The binder covers a helical surface of an HPt (histidine-containing phosphotransfer) domain-containing protein from Rhodobacterales, where leucines and phenylalanines lie among polar and charged side chains.

Target: MIDWDHIDQLRQELGRNEFLHVVTLFLDEVQEAFDRLKRATDAGQLRSDLHFLKGAALNLGFRDLAAKCRTDEAMLAAGRSDAVDLASIIDCFTRSRSAFLSGLDQRGETLPGAPAPGR

Starting nanobody: EVQLQESGGGLVQAGGSLRLSCAASGRIFLIIYIGWFRQAPGKEREFVAEIDSSEGYPYYADSVKGRFTISRDNAKNTVYLQMNSLKPEDTAVYYCAAQSPVLGDNYYWGQGTQVTVSS

Structure prediction before any mutation:
Amino acid sequence: MIDWDHIDQLRQELGRNEFLHVVTLFLDEVQEAFDRLKRATDAGQLRSDLHFLKGAALNLGFRDLAAKCRTDEAMLAAGRSDAVDLASIIDCFTRSRSAFLSGLDQRGETLPGAPAPGR
Amino acid sequence: EVQLQESGGGLVQAGGSLRLSCAASGRIFLIIYIGWFRQAPGKEREFVAEIDSSEGYPYYADSVKGRFTISRDNAKNTVYLQMNSLKPEDTAVYYCAAQSPVLGDNYYWGQGTQVTVSS
């Protein structure tokens, strides 16, 4: 689920344009990390990617994603790589991203696809 | 850009204590983890401790667990490393470091502060 109180506070602190820029960058980097996870063949790289995803998810207020990343990172640290459920994490991200984008749109905040004319 | 400024280093007797500070400024919303690395002469830089930027969950290297405590003051955008029971092998330059999605696997780095523990 999404921590909308956290997101609303971040938007107020940054202002609209900087907030949307930061969110776009974070979502792009999170997507790239998931693309790496799908191809991961090394437990060290998998752990590094989960740690990154956990930090980014916390920063964006993606509570459910952060919790899943935390659990799987802990399992990897304990040598239990067989207990890591990548499909569950990817599904959680997909649902969280959709809910986040829909919630932004309902708040009048649409992520930029291209620069607005006149800039 | 994120700027990191360390302070609090110095000379201390074995068994003593020091508290390091790292003040973050600039686009600090980009930070997902912030903490400390250290580098002794002729050795590689090594992880010491870090704290996530959202919930404040701490992480420690095994060599410092139980002796060092990382904490943060969100109002001051400052991270602290309380170093107790210091040993000569803790002698190093201590660097504040911050991880951000915009840098991928890289970090923002401070200039470093010298900690010297005499026997």
């Amino acid at each position: 689920m999404i921590d909308w109180d956290h997101i609303d506070q971040l938007r107020q602190e940054l202002g609209r344009n900087e907030f949307l820029h930061v969110v776009t960058l974070f979502l792009d980097e999170v997507q790239e990390a998931f693309d790496r996870l799908k191809r991961a063949t090394d437990a060290g790289q998998l752990r590094s990617d989960l740690h990154f995803l956990k930090g980014a998810a916390l920063n964006l207020g993606f509570r459910d994603l952060a919790a899943k990343c935390r659990t799987d990172e802990a399992m990897l640290a304990a040598g239990r790589s067989d207990a890591v459920d990548l499909a569950s994490i990817i599904d959680c991200f997909t649902r969280s991203r959709s809910a986040f984008l829909s919630g932004l749109d309902q708040r009048g905040e649409t992520l930029p696809g291209a620069p607005a004319p006149g800039r | 850009e994120v700027q990191l400024q360390e302070s609090g280093g110095g000379l201390v007797q074995a068994g003593g204590s020091l508290r390091l500070s790292c003040a973050a400024s600039g686009r600090i919303f980009l930070i997902i983890y912030i903490g400390w690395f250290r580098q002794a002469p002729g050795k590689e830089r090594e992880f010491v401790a870090e704290i996530d930027s959202s919930e404040g969950y701490p992480y420690y290297a095994d060599s410092v667990k139980g002796r060092f405590t990382i904490s943060r003051d969100n109002a001051k955008n400052t991270v602290y490393l309380q170093m107790n029971s210091l040993k000569p092998e803790d002698t190093a330059v201590y660097y504040c470091a911050a991880q951000s999605p915009v840098l991928g696997d890289n970090y923002y780095w401070g200039q470093g502060t010298q900690v010297t523990v005499s026997s």

Nothing here is measured in a laboratory: structures are predicted, and each outcome is judged from the computed interface. Numbering runs sequentially along each chain, without an antibody scheme. Residues belong to the binder unless marked as the target's. Each variant is made from the baseline, the best design so far.

## Variant 1

Problem: The backbone of Ile31 in CDR1 hydrogen-bonds to target Asn59, and Gln99 in CDR3 grazes target Phe52. What follows from mutating isoleucine 31 to serine and glutamine 99 to tyrosine?

Solution: The modelled interface deteriorates, so the baseline stays. No reliable pose emerges to show which mutation is responsible.

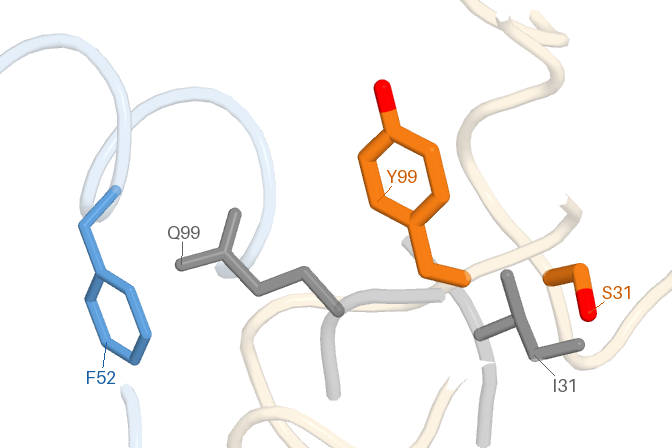
Isoleucine 31 to serine and glutamine 99 to tyrosine near target Phe52, with old side chains gray, new ones orange and target residues blue. In every panel, a dashed line is a polar contact in that particular model; the text goes by what most predictions agree on, which may be fewer bonds.

## Variant 2

Problem: Ile32 in CDR1 rests against target Phe52, Gly55 and Asn59, while Asp52 in CDR2 brushes target Leu58. How do isoleucine 32 to methionine and aspartate 52 to tryptophan fare together?

Solution: This is a far poorer predicted binder, and it is dropped. Its placement is uncertain, and the pair alone cannot assign blame.

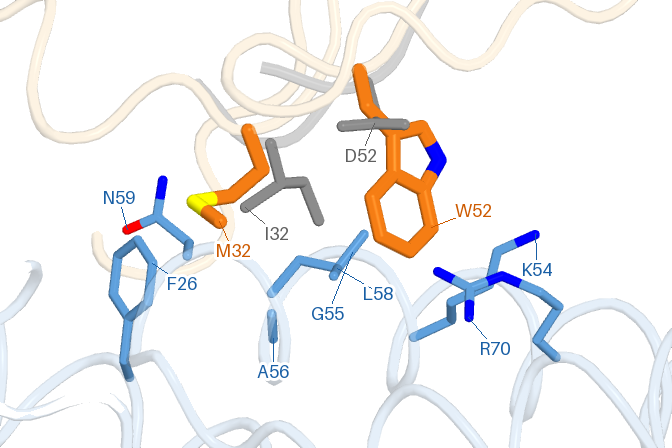
Isoleucine 32 to methionine and aspartate 52 to tryptophan, overlaid on the baseline pose near target Phe26, Gly55 and Leu58.

## Variant 3

Problem: In CDR1, Phe29 contacts target Leu14, Glu18 and Val22, the last shared with Leu30. What do phenylalanine 29 to valine and leucine 30 to proline do?

Solution: The modelled interface deteriorates sharply, leaving no dependable pose. Valine may cover too little surface, or proline may distort the loop. Neither is kept.

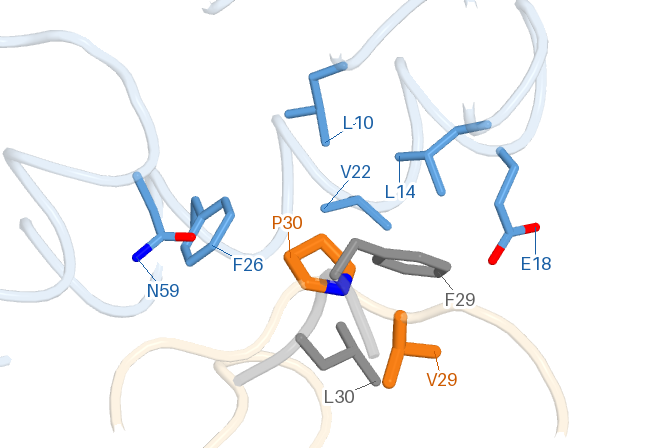
Phenylalanine 29 to valine and leucine 30 to proline near target Leu14, Glu18 and Val22.

## Variant 4

Problem: Leu30 touches target Val22, and Ser54 in CDR2 lies against target Leu58, hydrogen-bonding to its backbone. What about leucine 30 to glutamate with serine 54 to alanine?

Solution: Predicted binding is about level, and the baseline stands. Glu30 skims target Phe26, while Ala54 still meets target Leu58 without the hydrogen bond, suggesting that bond is dispensable.

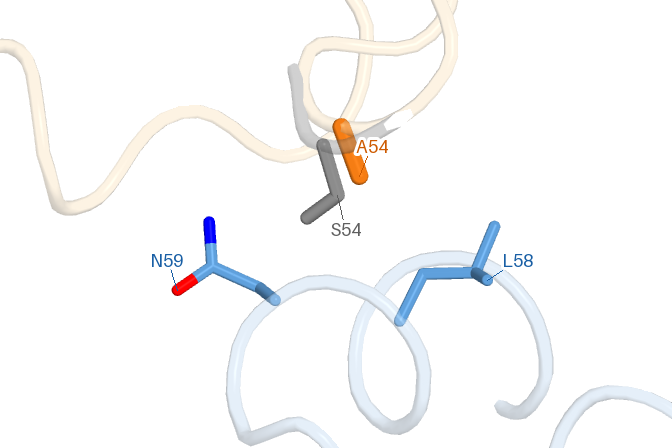
Serine 54 to alanine beside target Leu58 and Asn59.

## Variant 5

Problem: Tyr33 in CDR1 nestles against target His51 and Gly55 and hydrogen-bonds to their backbone. What comes of tyrosine 33 to arginine?

Solution: A much poorer predicted binder results and is discarded. It has no trustworthy pose; flexible, charged arginine probably cannot reproduce the ring's fit against the helix.

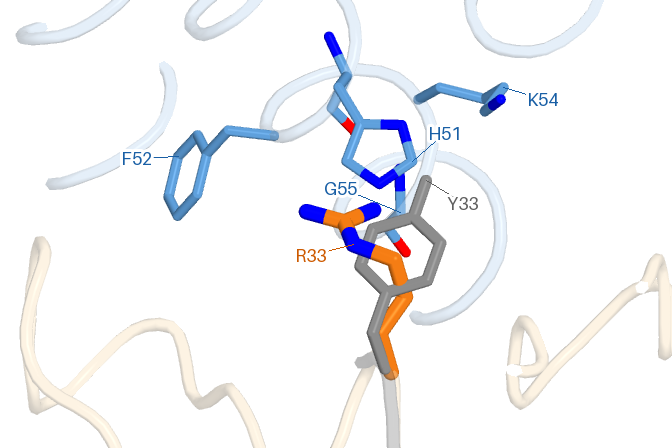
Tyrosine 33 to arginine, overlaid on the baseline pose near target His51 and Gly55.

## Variant 6

Problem: Tyr33 bonds to the target backbone at His51 and Gly55, as Ser54 does at target Leu58. How does tyrosine 33 to aspartate with serine 54 to glycine compare?

Solution: The modelled interface deteriorates greatly, and both mutations are dropped. With no settled pose, loss of the ring is a plausible cause, though glycine may contribute.

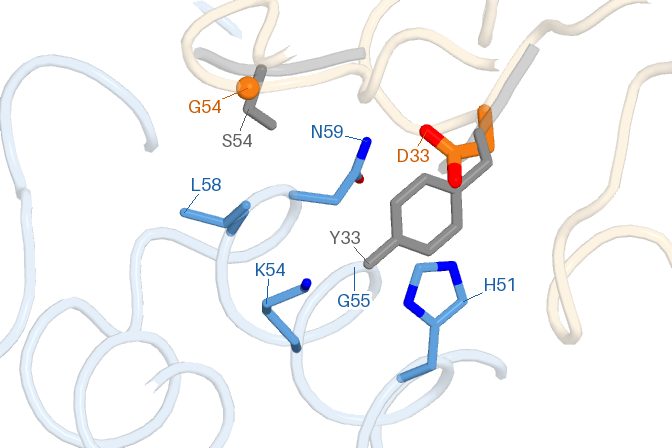
Tyrosine 33 to aspartate and serine 54 to glycine, overlaid on the baseline pose near target His51, Gly55 and Leu58.

## Variant 7

Problem: Leu30 meets target Val22, and Tyr33 meets target His51 and Gly55. What happens with leucine 30 to histidine plus tyrosine 33 to arginine?

Solution: The variant is a far poorer predicted binder and is set aside. It cannot be placed reliably, and histidine evidently fails to rescue the arginine mutation.

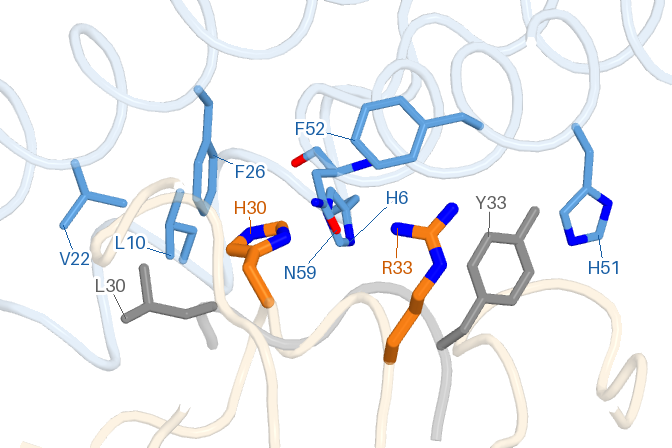
Leucine 30 to histidine and tyrosine 33 to arginine near target Val22, Phe26 and His51.

## Variant 8

Problem: Tyr59 in CDR2 shares target His51 with Tyr33 and hydrogen-bonds to target Lys54. What is the effect of tyrosine 33 to glutamate and tyrosine 59 to asparagine?

Solution: The baseline remains, as the modelled interface deteriorates severely. No clear pose survives. Either lost ring could matter, although earlier variants cast suspicion on position 33.

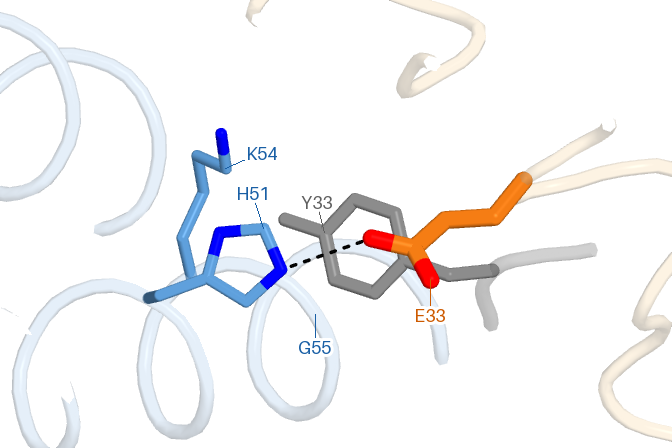
Tyrosine 33 to glutamate near target His51, Lys54 and Gly55.

## Variant 9

Problem: Asp52 makes only glancing contact with target Leu58. What does aspartate 52 to tyrosine do alone?

Solution: It yields a much poorer predicted binder and is not kept. The pose is unresolved, but together with the tryptophan variant, this suggests that a bulky ring fits badly or that the negative charge matters.

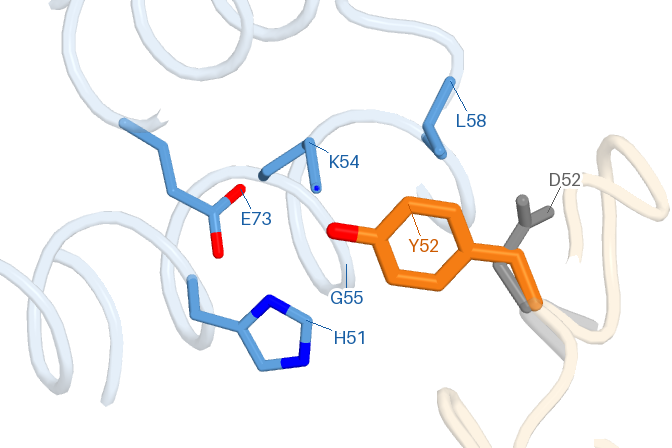
Aspartate 52 to tyrosine, overlaid on the baseline pose near target Lys54 and Leu58.

## Variant 10

Problem: Ile32 sits against target Phe52, Gly55 and Asn59. How does isoleucine 32 to methionine fare by itself?

Solution: The modelled interface improves, making this the baseline. Met32 keeps target Phe52 and Gly55 and trades target Asn59 for Phe26 and Ala56. Its longer, unbranched chain probably reaches further into this nonpolar patch. Tryptophan therefore looks responsible for variant 2.

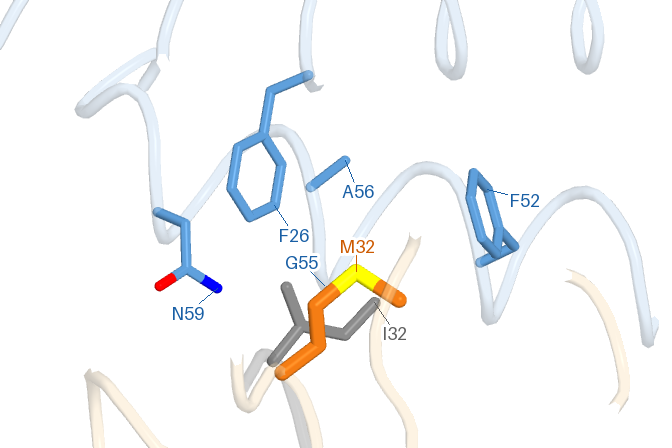
Isoleucine 32 to methionine among target Phe26, Phe52, Gly55, Ala56 and Asn59.

## Variant 11

Problem: Ser54 now simply rests on target Leu58, and Ser100 in CDR3 has no consistent target partner. What follows from serine 54 to valine and serine 100 to threonine?

Solution: This far better predicted binder becomes the baseline. Val54 contacts target His6, Leu58 and Asn59, while Thr100 just reaches target Phe52. Valine's extra nonpolar surface may help, but neither mutation is tested alone.

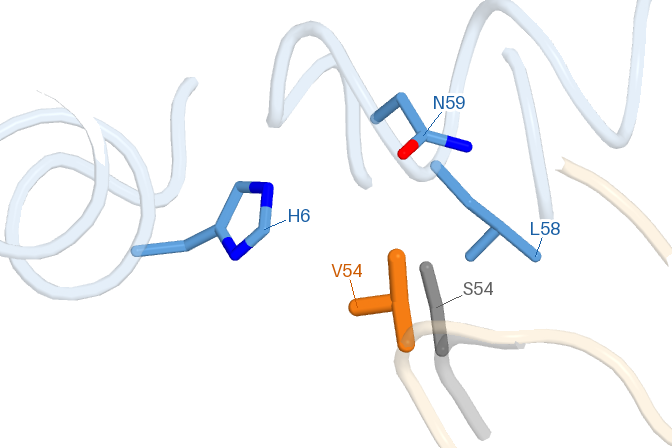
Serine 54 to valine beside target His6, Leu58 and Asn59.

## Variant 12

Problem: Phe29 lies across target Leu14, Glu18 and Val22, and Val102 in CDR3 grazes target Leu25. What about phenylalanine 29 to tyrosine with valine 102 to glutamate?

Solution: Both carry forward, because the modelled interface improves. Tyr29 retains the ring contacts and adds a hydrogen bond to target Glu18, while Glu102 brushes target Leu25 and Glu29. Elsewhere, Asp105 gains a hydrogen bond to target Ser48. These bonds may explain the gain, which belongs to the pair.

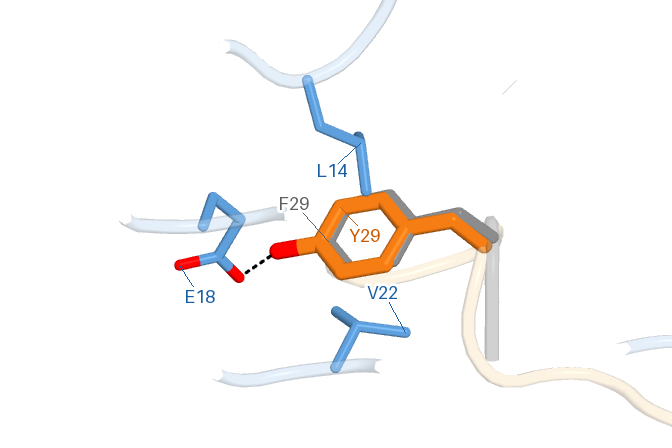
Phenylalanine 29 to tyrosine beside target Leu14, Glu18 and Val22.

## Variant 13

Problem: Asp52 now leans on target Leu58. What comes of aspartate 52 to glutamate?

Solution: The modelled interface holds steady, so Asp52 stays. Glu52 keeps that contact and forms a salt bridge with target Arg70. The cost of ordering and dehydrating a longer charged chain may offset the bridge.

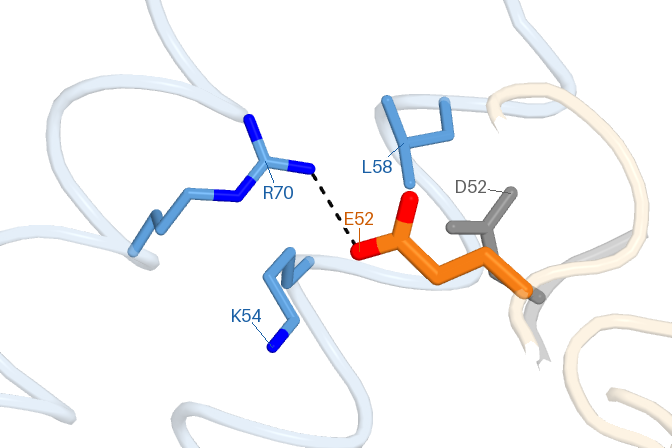
Aspartate 52 to glutamate near target Lys54, Leu58 and Arg70.

## Variant 14

Problem: Tyr33 covers target His51, Lys54 and Gly55, with its backbone bonds intact, and Asp52 touches target Leu58. How do tyrosine 33 to alanine and aspartate 52 to glutamate fare?

Solution: The result is a far poorer predicted binder, and it is dropped. Ala33 makes no lasting contact, and Asp105 loses its bond to target Ser48, although Glu52 forms salt bridges with target Lys54 and Arg70. Since glutamate alone is neutral, removing tyrosine is the likely cause.

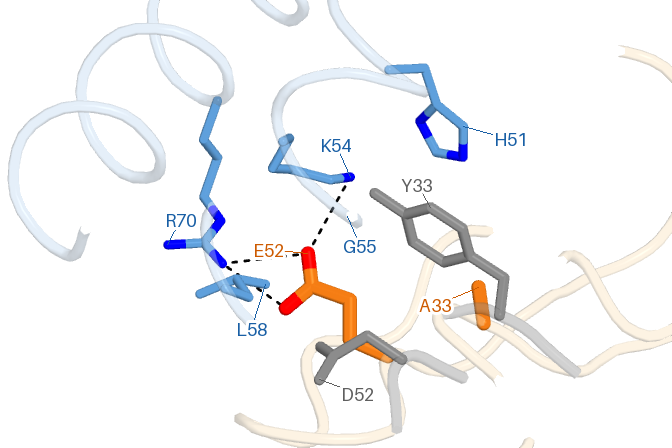
Tyrosine 33 to alanine and aspartate 52 to glutamate near target His51, Lys54, Gly55 and Arg70.

## Variant 15

Problem: In CDR3, Pro101 contacts target Leu25, Phe26 and Glu29, while Asp105 bonds to target Ser48 near the like-charged target Asp49. What do proline 101 to asparagine and aspartate 105 to tyrosine do?

Solution: Predicted binding hardly moves, and neither is adopted. Asn101 hydrogen-bonds to target Asn59 but loses target Leu25. Tyr105 bonds to target Arg36 and Asp49 and touches target Phe52. CDR1 contacts also shift, with Met32 losing target Phe26, so gains and losses may cancel.

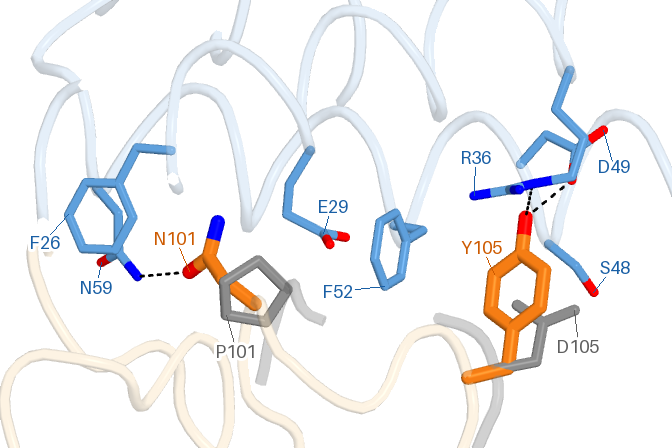
Proline 101 to asparagine and aspartate 105 to tyrosine near target Phe26, Arg36, Asp49 and Asn59.

## Variant 16

Problem: Tyr59 no longer contacts the target consistently, and Gly104 in CDR3 skims target Phe52. What happens with tyrosine 59 to alanine and glycine 104 to glutamine?

Solution: This is a comparable predicted binder, leaving the baseline in place. Ala59 stays unengaged, while Gln104 hydrogen-bonds to target Glu29 and Arg36 and rests on target Phe52. The contacts do not explain the lack of gain.

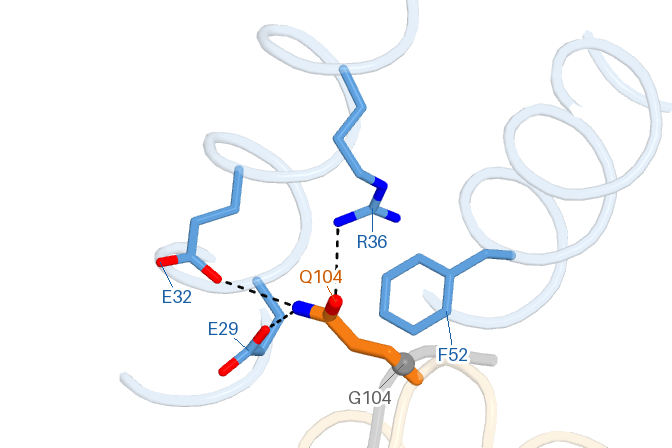
Glycine 104 to glutamine near target Glu29, Arg36 and Phe52.

## What the target wants

Variant 12 is the best overall, a far better predicted binder than the start. It carries Tyr29, Met32, Val54, Thr100 and Glu102.

Final nanobody: EVQLQESGGGLVQAGGSLRLSCAASGRIYLIMYIGWFRQAPGKEREFVAEIDSVEGYPYYADSVKGRFTISRDNAKNTVYLQMNSLKPEDTAVYYCAAQTPELGDNYYWGQGTQVTVSS

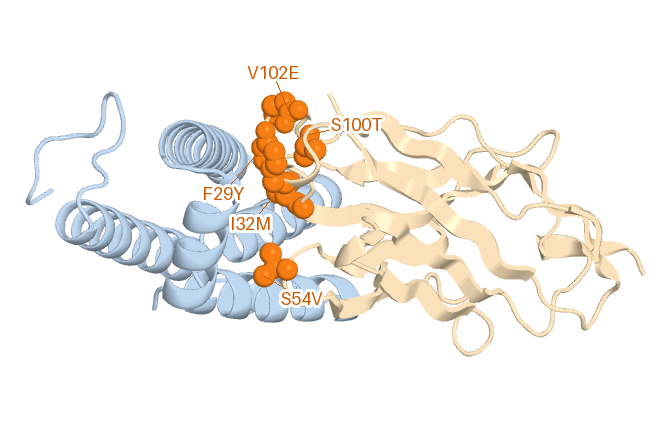
The final complex, with the target pale blue, the binder pale orange and side chains that differ from the start as orange spheres.

The predictions favor tyrosine at position 33, lying against target His51 and Gly55 and bonding to their backbone, and a flexible nonpolar methionine at 32, reaching target Phe26 and Phe52. They also favor valine at 54 beside target Leu58 and tyrosine at 29 beside target Glu18, though each comes with a companion mutation. Around these, Pro101 covers target Leu25 and Phe26, Arg27 pairs with target Glu18, and Glu55 pairs with target Arg70.

Position 52 tolerates either acidic side chain. The predictions disfavor large aromatics there, every tested replacement of Tyr33, and valine at 29 combined with proline at 30. Extra salt bridges or hydrogen bonds do not reliably improve predicted binding, so the modelled priority is to preserve the close fit around positions 32 and 33.